# A nanobody against a mycobacterial regulator of polyketide synthase expression

A tyrosine projects from a helix of the target, a regulator of polyketide synthase expression from Mycobacteriaceae. Around it lie hydrophobic side chains, with arginine toward one end of the helix and glutamates toward the other.

Target sequence: MLGKAYGPDRLHDLVHPGIVGLIEQRRDDLLRTLETYLANGGDVRRTSEELFLHRSTLYYRLEKLTEAVGGDLSDGETRFELMLSLRLARLAGLYHPDSTDV

Starting nanobody: QVQLVETGGGLVQAGGSLRLSCAASGSTSSLSAMGWFRQAPGKEREFVATIFLRIGMSYYADSVKGRFTISRDNGKNMVYLQMHSLKPEDTAIYYCAAARGFDVDDESKLDYWGQGTQVTVSS

Folding the sequences together gives this model.
């Protein structure tokens, strides 16, 4: 009988695959952008102001995030899963929200 | 090359509604956005609305917020402008425009333009 492997990195299996991919690619700029966008309830103007980005740069990043997630960033279940994944990744030390991405 | 063709213009009484359509053909997979500009007689062409094709988000000029709605049908390469509560000051030639980039309210940054369609709102 093969025993199942259990370890402290099982949290990786709980994080949305798109978020895992962005972490592995070291795209902290996109991760911070996503977290800010979700925390602002999808408000593009507030998000661009908070990140000190021109609106066109934010839309470019949102397009890249949509590709990475494989889903609709305006969908409520998707937003909840992504925010949960970002919080779990921060708790696990997989993502650093203070990276310079401007 | 991308070709844009507008339809749906015409004459309408104030308070009325119109729906404009823009069909895109050619190498449309490179487009990030499609939208609308308008030019009233004796005025500069001005931004109206845009939709970002891959993310589905919309952006409007303040003068049309709440009255106009932009939408897309990506399967048919179509963008629509639904106009409600039309005013005489909405009278203009409406141009469909498209961009490969994200600077969509600056007319110098649009890559492709349609021929325009006349909208006339009578008092």
């Amino acid at each position: 009988m093969l025993g199942k492997a259990y370890g402290p990195d099982r949290l990786h299996d709980l994080v949305h695959p798109g978020i895992v991919g962005l972490i592995e690619q070291r795209r902290d700029d996109l991760l911070r952008t996503l977290e800010t966008y979700l925390a602002n309830g999808g408000d593009v103007r507030r998000t661009s102001e908070e990140l000190f980005l021109h609106r066109s740069t934010l839309y470019y990043r949102l397009e890249k995030l949509t590709e990475a997630v494989g889903g609709d960033l305006s969908d409520g279940e998707t937003r909840f899963e992504l925010m949960l994944s970002l919080r779990l990744a921060r708790l696990a030390g997989l993502y650093h929200p203070d990276s310079t991405d401007v | 090359q991308v070709q844009l063709v507008e339809t749906g213009g015409g004459l309408v009484q104030a308070g009325g509604s119109l729906r404009l359509s823009c069909a895109a053909s050619g190498s449309t997979s490179s487009l990030s956005a499609m939208g609308w500009f308008r030019q009233a007689p004796g005025k500069e062409r001005e931004f109206v609305a845009t939709i970002f094709l891959r993310i589905g988000m919309s952006y409007y000029a303040d003068s049309v917020k709440g009255r106009f709605t932009i939408s897309r049908d990506n399967g048919k390469n179509m963008v629509y402008l639904q106009m409600h509560s039309l005013k005489p000051e909405d009278t203009a030639i409406y141009y469909c425009a498209a961009a490969r980039g994200f600077d969509v309210d600056d007319e110098s940054k649009l890559d492709y333009w349609g021929q325009g369609t006349q909208v006339t709102v009578s008092s």

All structures and effects described here come from computation, not experiment. Numbering is sequential along each chain, rather than by an antibody scheme.

That tyrosine is target Tyr59, initially touched by binder Phe52 and Met57 in CDR2 and Phe102 in CDR3. Substitutions always refer to the binder, and each mutant is built on and compared with the reference, the best design so far.

## Ile55 to Phe, Tyr59 to Phe, Arg100 to Lys

In CDR2, Ile55 touches target Leu62 and Glu63, while Tyr59 hydrogen-bonds to target Arg55. Arg100 in CDR3 has no steady partner. The mutant ranks higher and becomes the reference.

The nanobody shifts, placing Phe55 against target Glu63, Thr66 and Glu67, and Phe59 against target Tyr37, Val44, Tyr59 and Leu62. Binder Arg54 moves its salt bridge from target Glu63 to Glu67. Better burial of nonpolar surface may explain the gain, though no single substitution can take the credit.

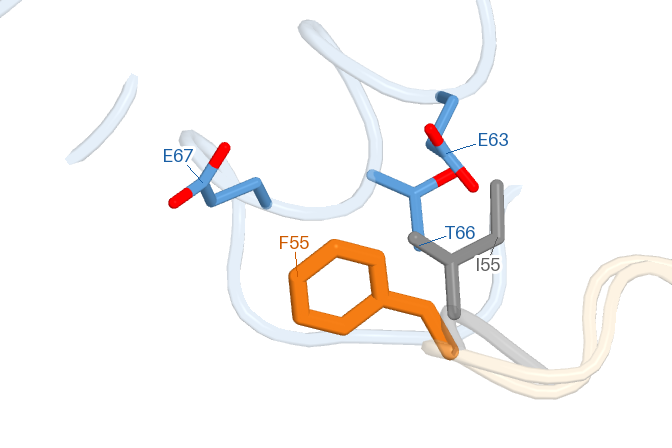
Ile55 to Phe beside target Glu63, Thr66 and Glu67, with the old side chain gray, the new one orange and target residues blue. The close-ups each come from a single predicted structure, whose polar contacts are dashed; the text follows the consensus of the predictions, so the two can differ.

## Phe52 to Asn, Phe55 to Leu, Asp103 to Gly

Phe52 rests on target Tyr59, Phe55 lies along the helix, and Asp103 in CDR3 hydrogen-bonds to target Ser56. Predicted affinity falls sharply, and no reliable pose emerges. Two rings and a hydrogen bond disappear together, so their costs cannot be separated.

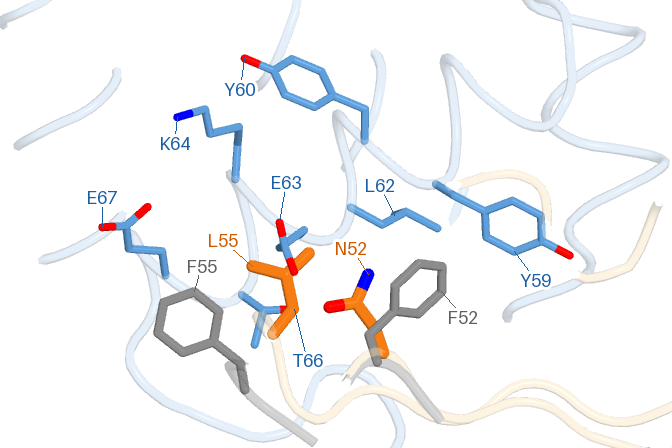
Phe55 to Leu and Phe52 to Asn near target Tyr59, Glu63, Thr66 and Glu67.

## Phe102 to Pro

Phe102 spans target Ser56, Tyr59, Tyr60 and Glu63. This substitution is predicted to weaken binding greatly, leaving the placement uncertain. Proline probably cannot cover the same surface, and it may also distort CDR3.

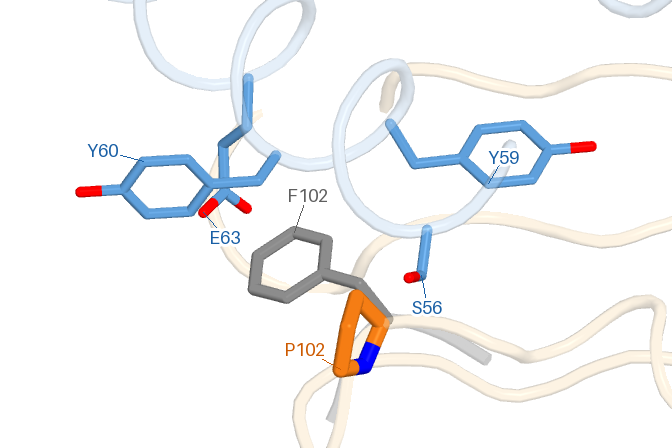
Phe102 to Pro beside target Ser56, Tyr59, Tyr60 and Glu63.

## Phe59 to His, Asp105 to Tyr

Phe59 occupies the hydrophobic patch around target Val44. Asp105 in CDR3 forms a salt bridge with target Arg55 and a hydrogen bond with target Tyr59. The mutant ranks far lower, without a dependable structure. Either the more polar ring or the missing carboxylate could be responsible.

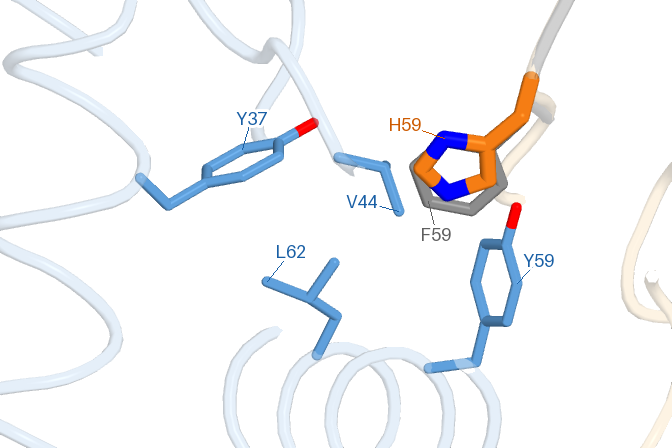
Phe59 to His beside target Tyr37, Val44, Tyr59 and Leu62.

## Phe55 to Lys

Phe55 lies against target Thr66 and the flanking Glu63 and Glu67. The result is a large predicted loss, with no well-defined complex. Although lysine complements the nearby charges, a flexible chain apparently cannot replace a flat ring packed against these side chains.

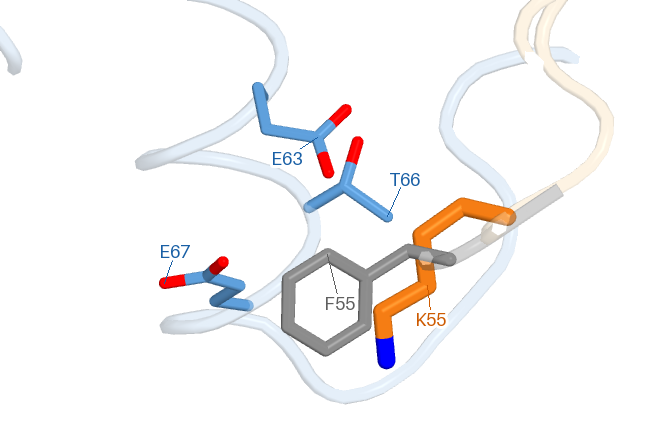
Phe55 to Lys beside target Glu63, Thr66 and Glu67.

## Phe55 to Ile, Phe59 to Tyr

These rings cover the helix near target Thr66 and the patch near target Val44, respectively. Restoring both starting residues gives a mutant that badly underperforms in silico.

The original contacts return: Ile55 meets target Leu62 and Glu63, and binder Tyr59 hydrogen-bonds to target Arg55. Since Lys100 remains, the earlier gain seems to rest on the CDR2 pair.

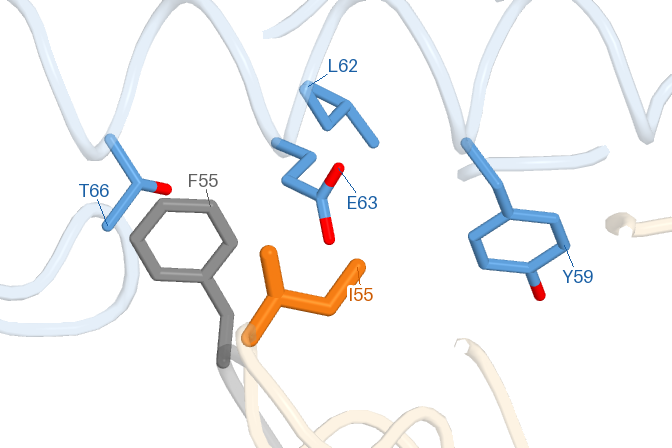
Phe55 to Ile near target Tyr59, Leu62, Glu63 and Thr66.

## Phe55 to Ile, Phe102 to Val

Both phenylalanines touch target Glu63, one from each loop. Predicted affinity falls steeply, and the arrangement is unresolved. The smaller, branched replacements probably leave too much of the helix uncovered.

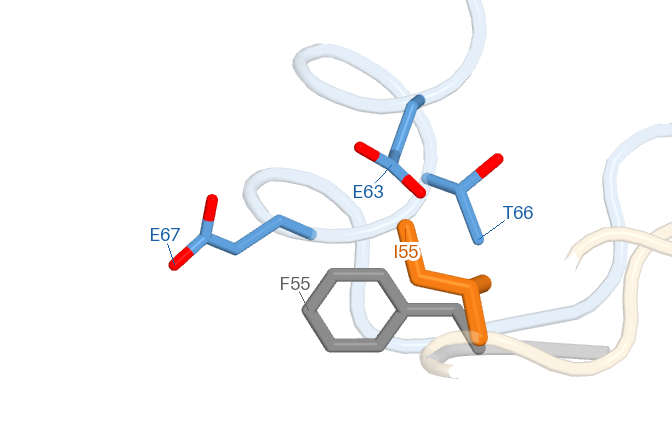
Phe55 to Ile beside target Glu63, Thr66 and Glu67.

## Phe59 to Val, Phe102 to Leu, Asp103 to Asn

Both rings contact target Tyr59, and Asp103 bonds to target Ser56. This combination ranks far lower and yields no trustworthy pose. Hydrophobic character alone may not replace aromatic shape, although the lost charge complicates that reading.

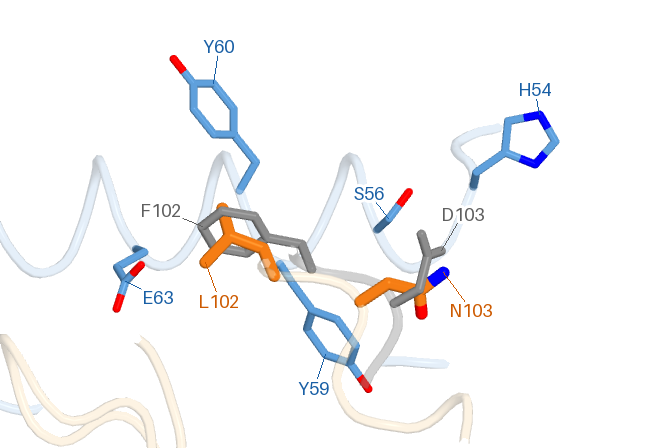
Phe102 to Leu and Asp103 to Asn near target His54, Ser56, Tyr59 and Tyr60.

## Phe55 to Leu, Phe59 to Gly

Phe55 covers target Thr66 and its neighbors, while Phe59 reaches target Val44 and Leu62. A large predicted loss follows, with the docking left in doubt. Shrinking one side chain and removing the other likely strips away much of the CDR2 packing.

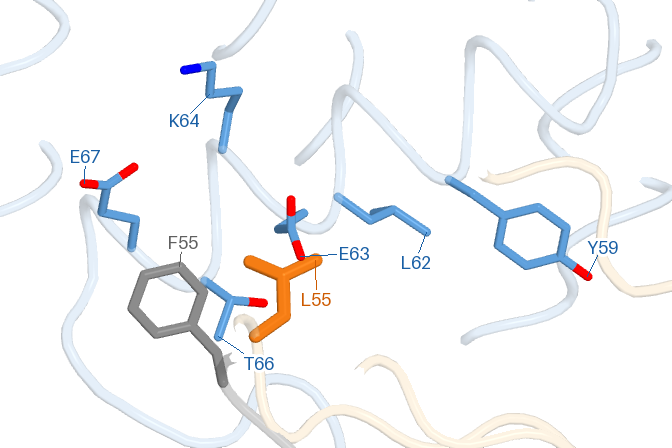
Phe55 to Leu near target Leu62, Glu63, Thr66 and Glu67.

## Phe102 to Tyr

The Phe102 ring sits among target Ser56, Tyr59, Tyr60 and Glu63. The mutant outperforms the reference in silico and replaces it.

Tyr102 keeps all these contacts and adds a hydrogen bond to target Glu63, while binder Asp103 loses its bond to target Ser56. The benefit plausibly comes from offering the carboxylate a hydroxyl without sacrificing ring packing.

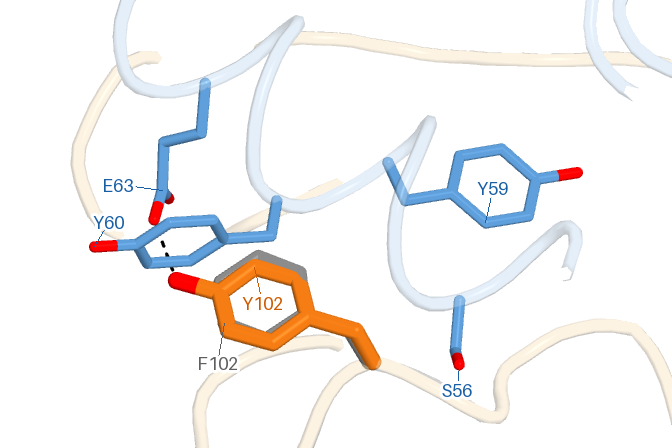
Phe102 to Tyr beside target Ser56, Tyr59, Tyr60 and Glu63.

## Phe59 to Leu

Phe59 contacts target Tyr37, Val44, Tyr59 and Leu62. The substitution is predicted to weaken binding.

Leu59 retains only target Tyr59, and new contacts from binder Phe52 and Met57 do not make up the difference. Leucine appears too short to span the patch.

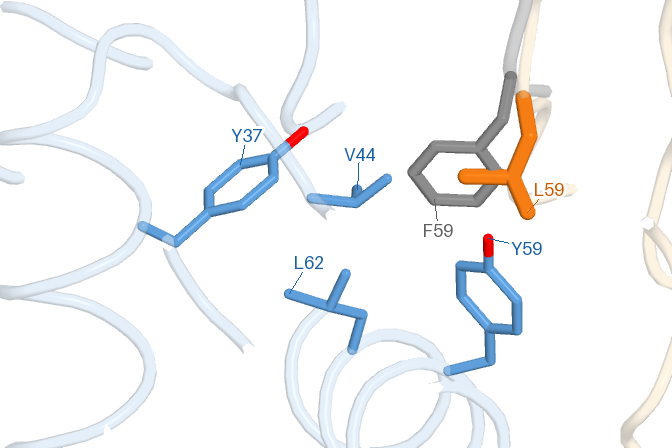
Phe59 to Leu beside target Tyr37, Val44, Tyr59 and Leu62.

## Phe55 to Arg, Tyr102 to Phe

Phe55 lies beside the target's two helix glutamates, and Tyr102 hydrogen-bonds to one of them, Glu63. The mutant ranks far lower and cannot be placed with certainty. Phe102 supported a defined complex earlier, so the new arginine is the likely cause. As with lysine, positive charge seems a poor exchange for the ring.

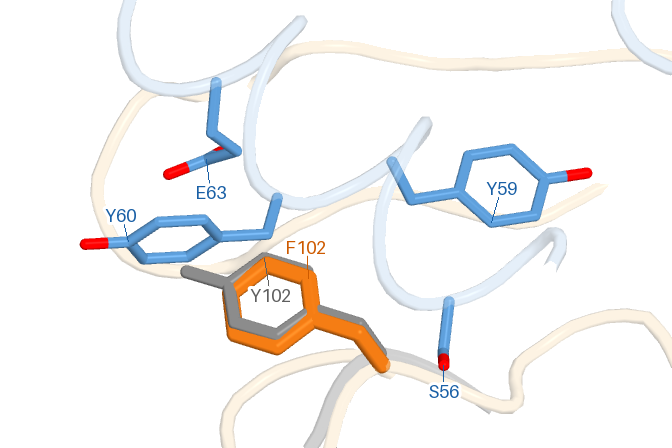
Tyr102 to Phe beside target Ser56, Tyr59, Tyr60 and Glu63.

## Phe55 to Asn, Met57 to Asn

Phe55 covers target Glu63, Thr66 and Glu67, and Met57 touches target Leu62 and Glu63. Predicted affinity drops a long way, and no convincing pose remains. Short polar amides probably supply too little nonpolar surface here.

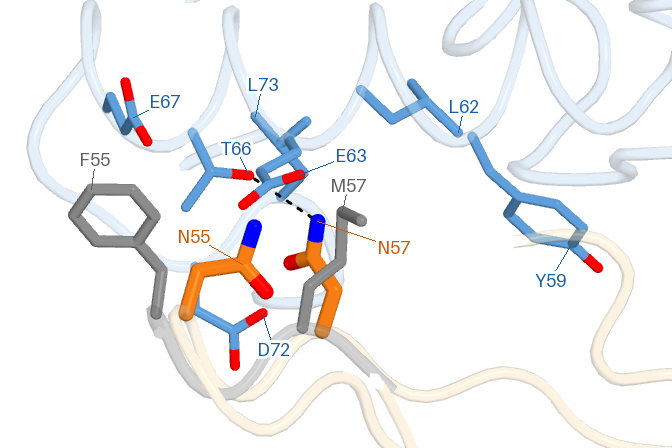
Phe55 to Asn and Met57 to Asn near target Leu62, Glu63, Thr66 and Glu67.

## Arg54 to Gln, Val104 to Lys

Arg54 pairs with target Glu67, and Val104 in CDR3 leans on target Tyr59. The mutant underperforms severely in silico, with its orientation unsettled. Losing the salt bridge, putting a charge at a nonpolar contact, or both could account for this.

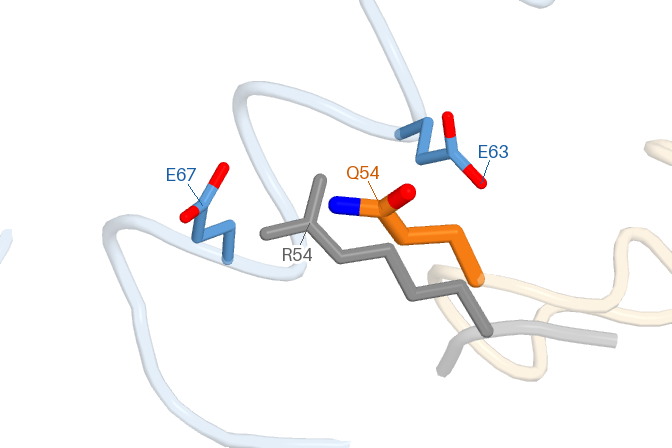
Arg54 to Gln near target Glu63 and Glu67.

## Phe52 to Met, Phe59 to Tyr

Phe52 touches target Tyr59, and Phe59 fills the adjoining hydrophobic patch. The pair brings a predicted gain and is carried forward as the reference.

Met52 lies against target Glu63. Binder Tyr59 stays on target Val44, Tyr59 and Leu62 instead of returning to target Arg55, so the patch evidently accepts either ring. Binder Met57 moves toward target Asp72 and Leu73, Phe55 leaves target Glu63, and the Tyr102 hydrogen bond is no longer seen. Flexible methionine may permit this repacking, but the contacts do not clearly explain the gain or divide it between the substitutions.

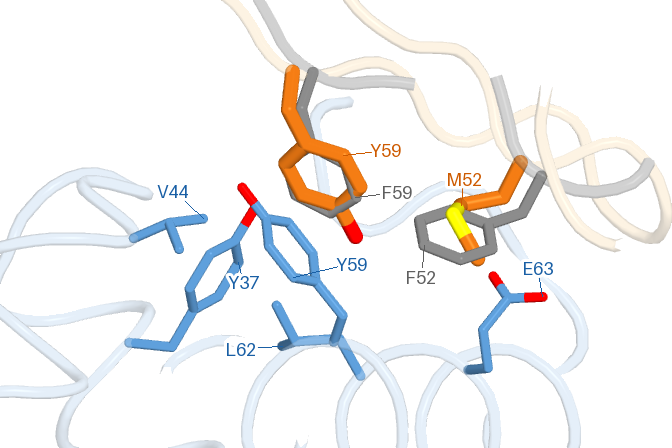
Phe59 to Tyr and Phe52 to Met near target Tyr37, Val44, Tyr59, Leu62 and Glu63.

## Arg54 to Tyr, Tyr59 to Ser, Tyr102 to Met

Arg54 pairs with target Glu67, while both binder tyrosines contact target Tyr59. These substitutions are predicted to weaken binding greatly, and the model offers no credible pose. The combined removal of a salt bridge and two packed rings is the likely reason.

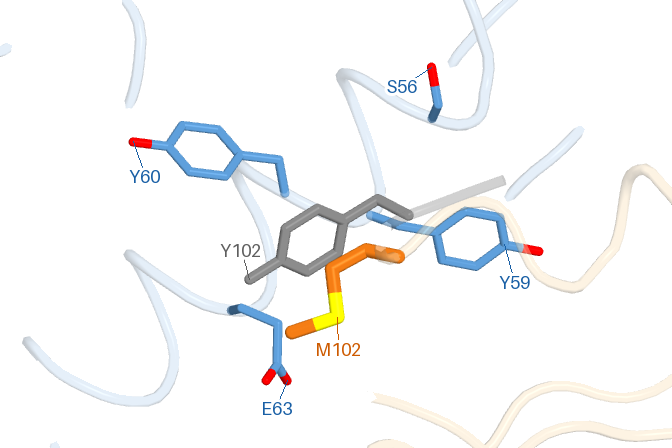
Tyr102 to Met beside target Ser56, Tyr59, Tyr60 and Glu63.

## The resulting design

The best design carries Phe52 to Met, Ile55 to Phe, Arg100 to Lys and Phe102 to Tyr, with binder position 59 back at tyrosine. It ranks far higher than the start, and its interface is modelled with confidence.

Final nanobody: QVQLVETGGGLVQAGGSLRLSCAASGSTSSLSAMGWFRQAPGKEREFVATIMLRFGMSYYADSVKGRFTISRDNGKNMVYLQMHSLKPEDTAIYYCAAAKGYDVDDESKLDYWGQGTQVTVSS

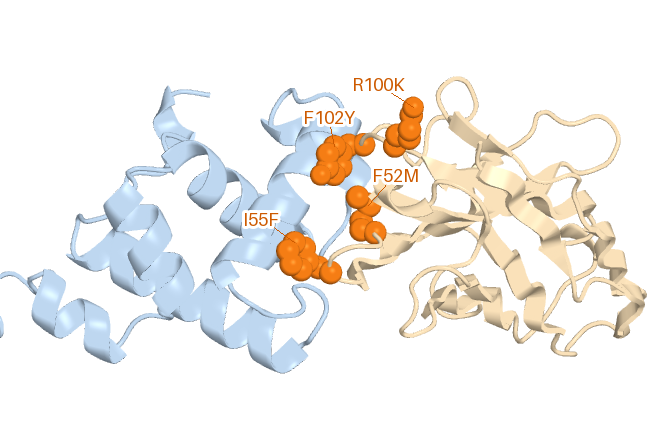
The final complex, with the target pale blue, the binder pale orange and side chains that differ from the start as orange spheres.

## What the target wants

The predictions favor three aromatic binder residues: Phe55 against target Thr66 and Glu67, Tyr or Phe at 59 over target Val44, Tyr59 and Leu62, and Tyr102 across target Ser56, Tyr59, Tyr60 and Glu63. Binder Met52, Met57 and Val104 supply further packing. Binder Arg54 and Asp105 pair with target Glu67 and Arg55, respectively, although neither was changed alone.

The predictions argue against positive charge at binder position 55 despite its acidic neighbors, leucine at 59, proline at 102, and combinations that trade these rings for smaller side chains.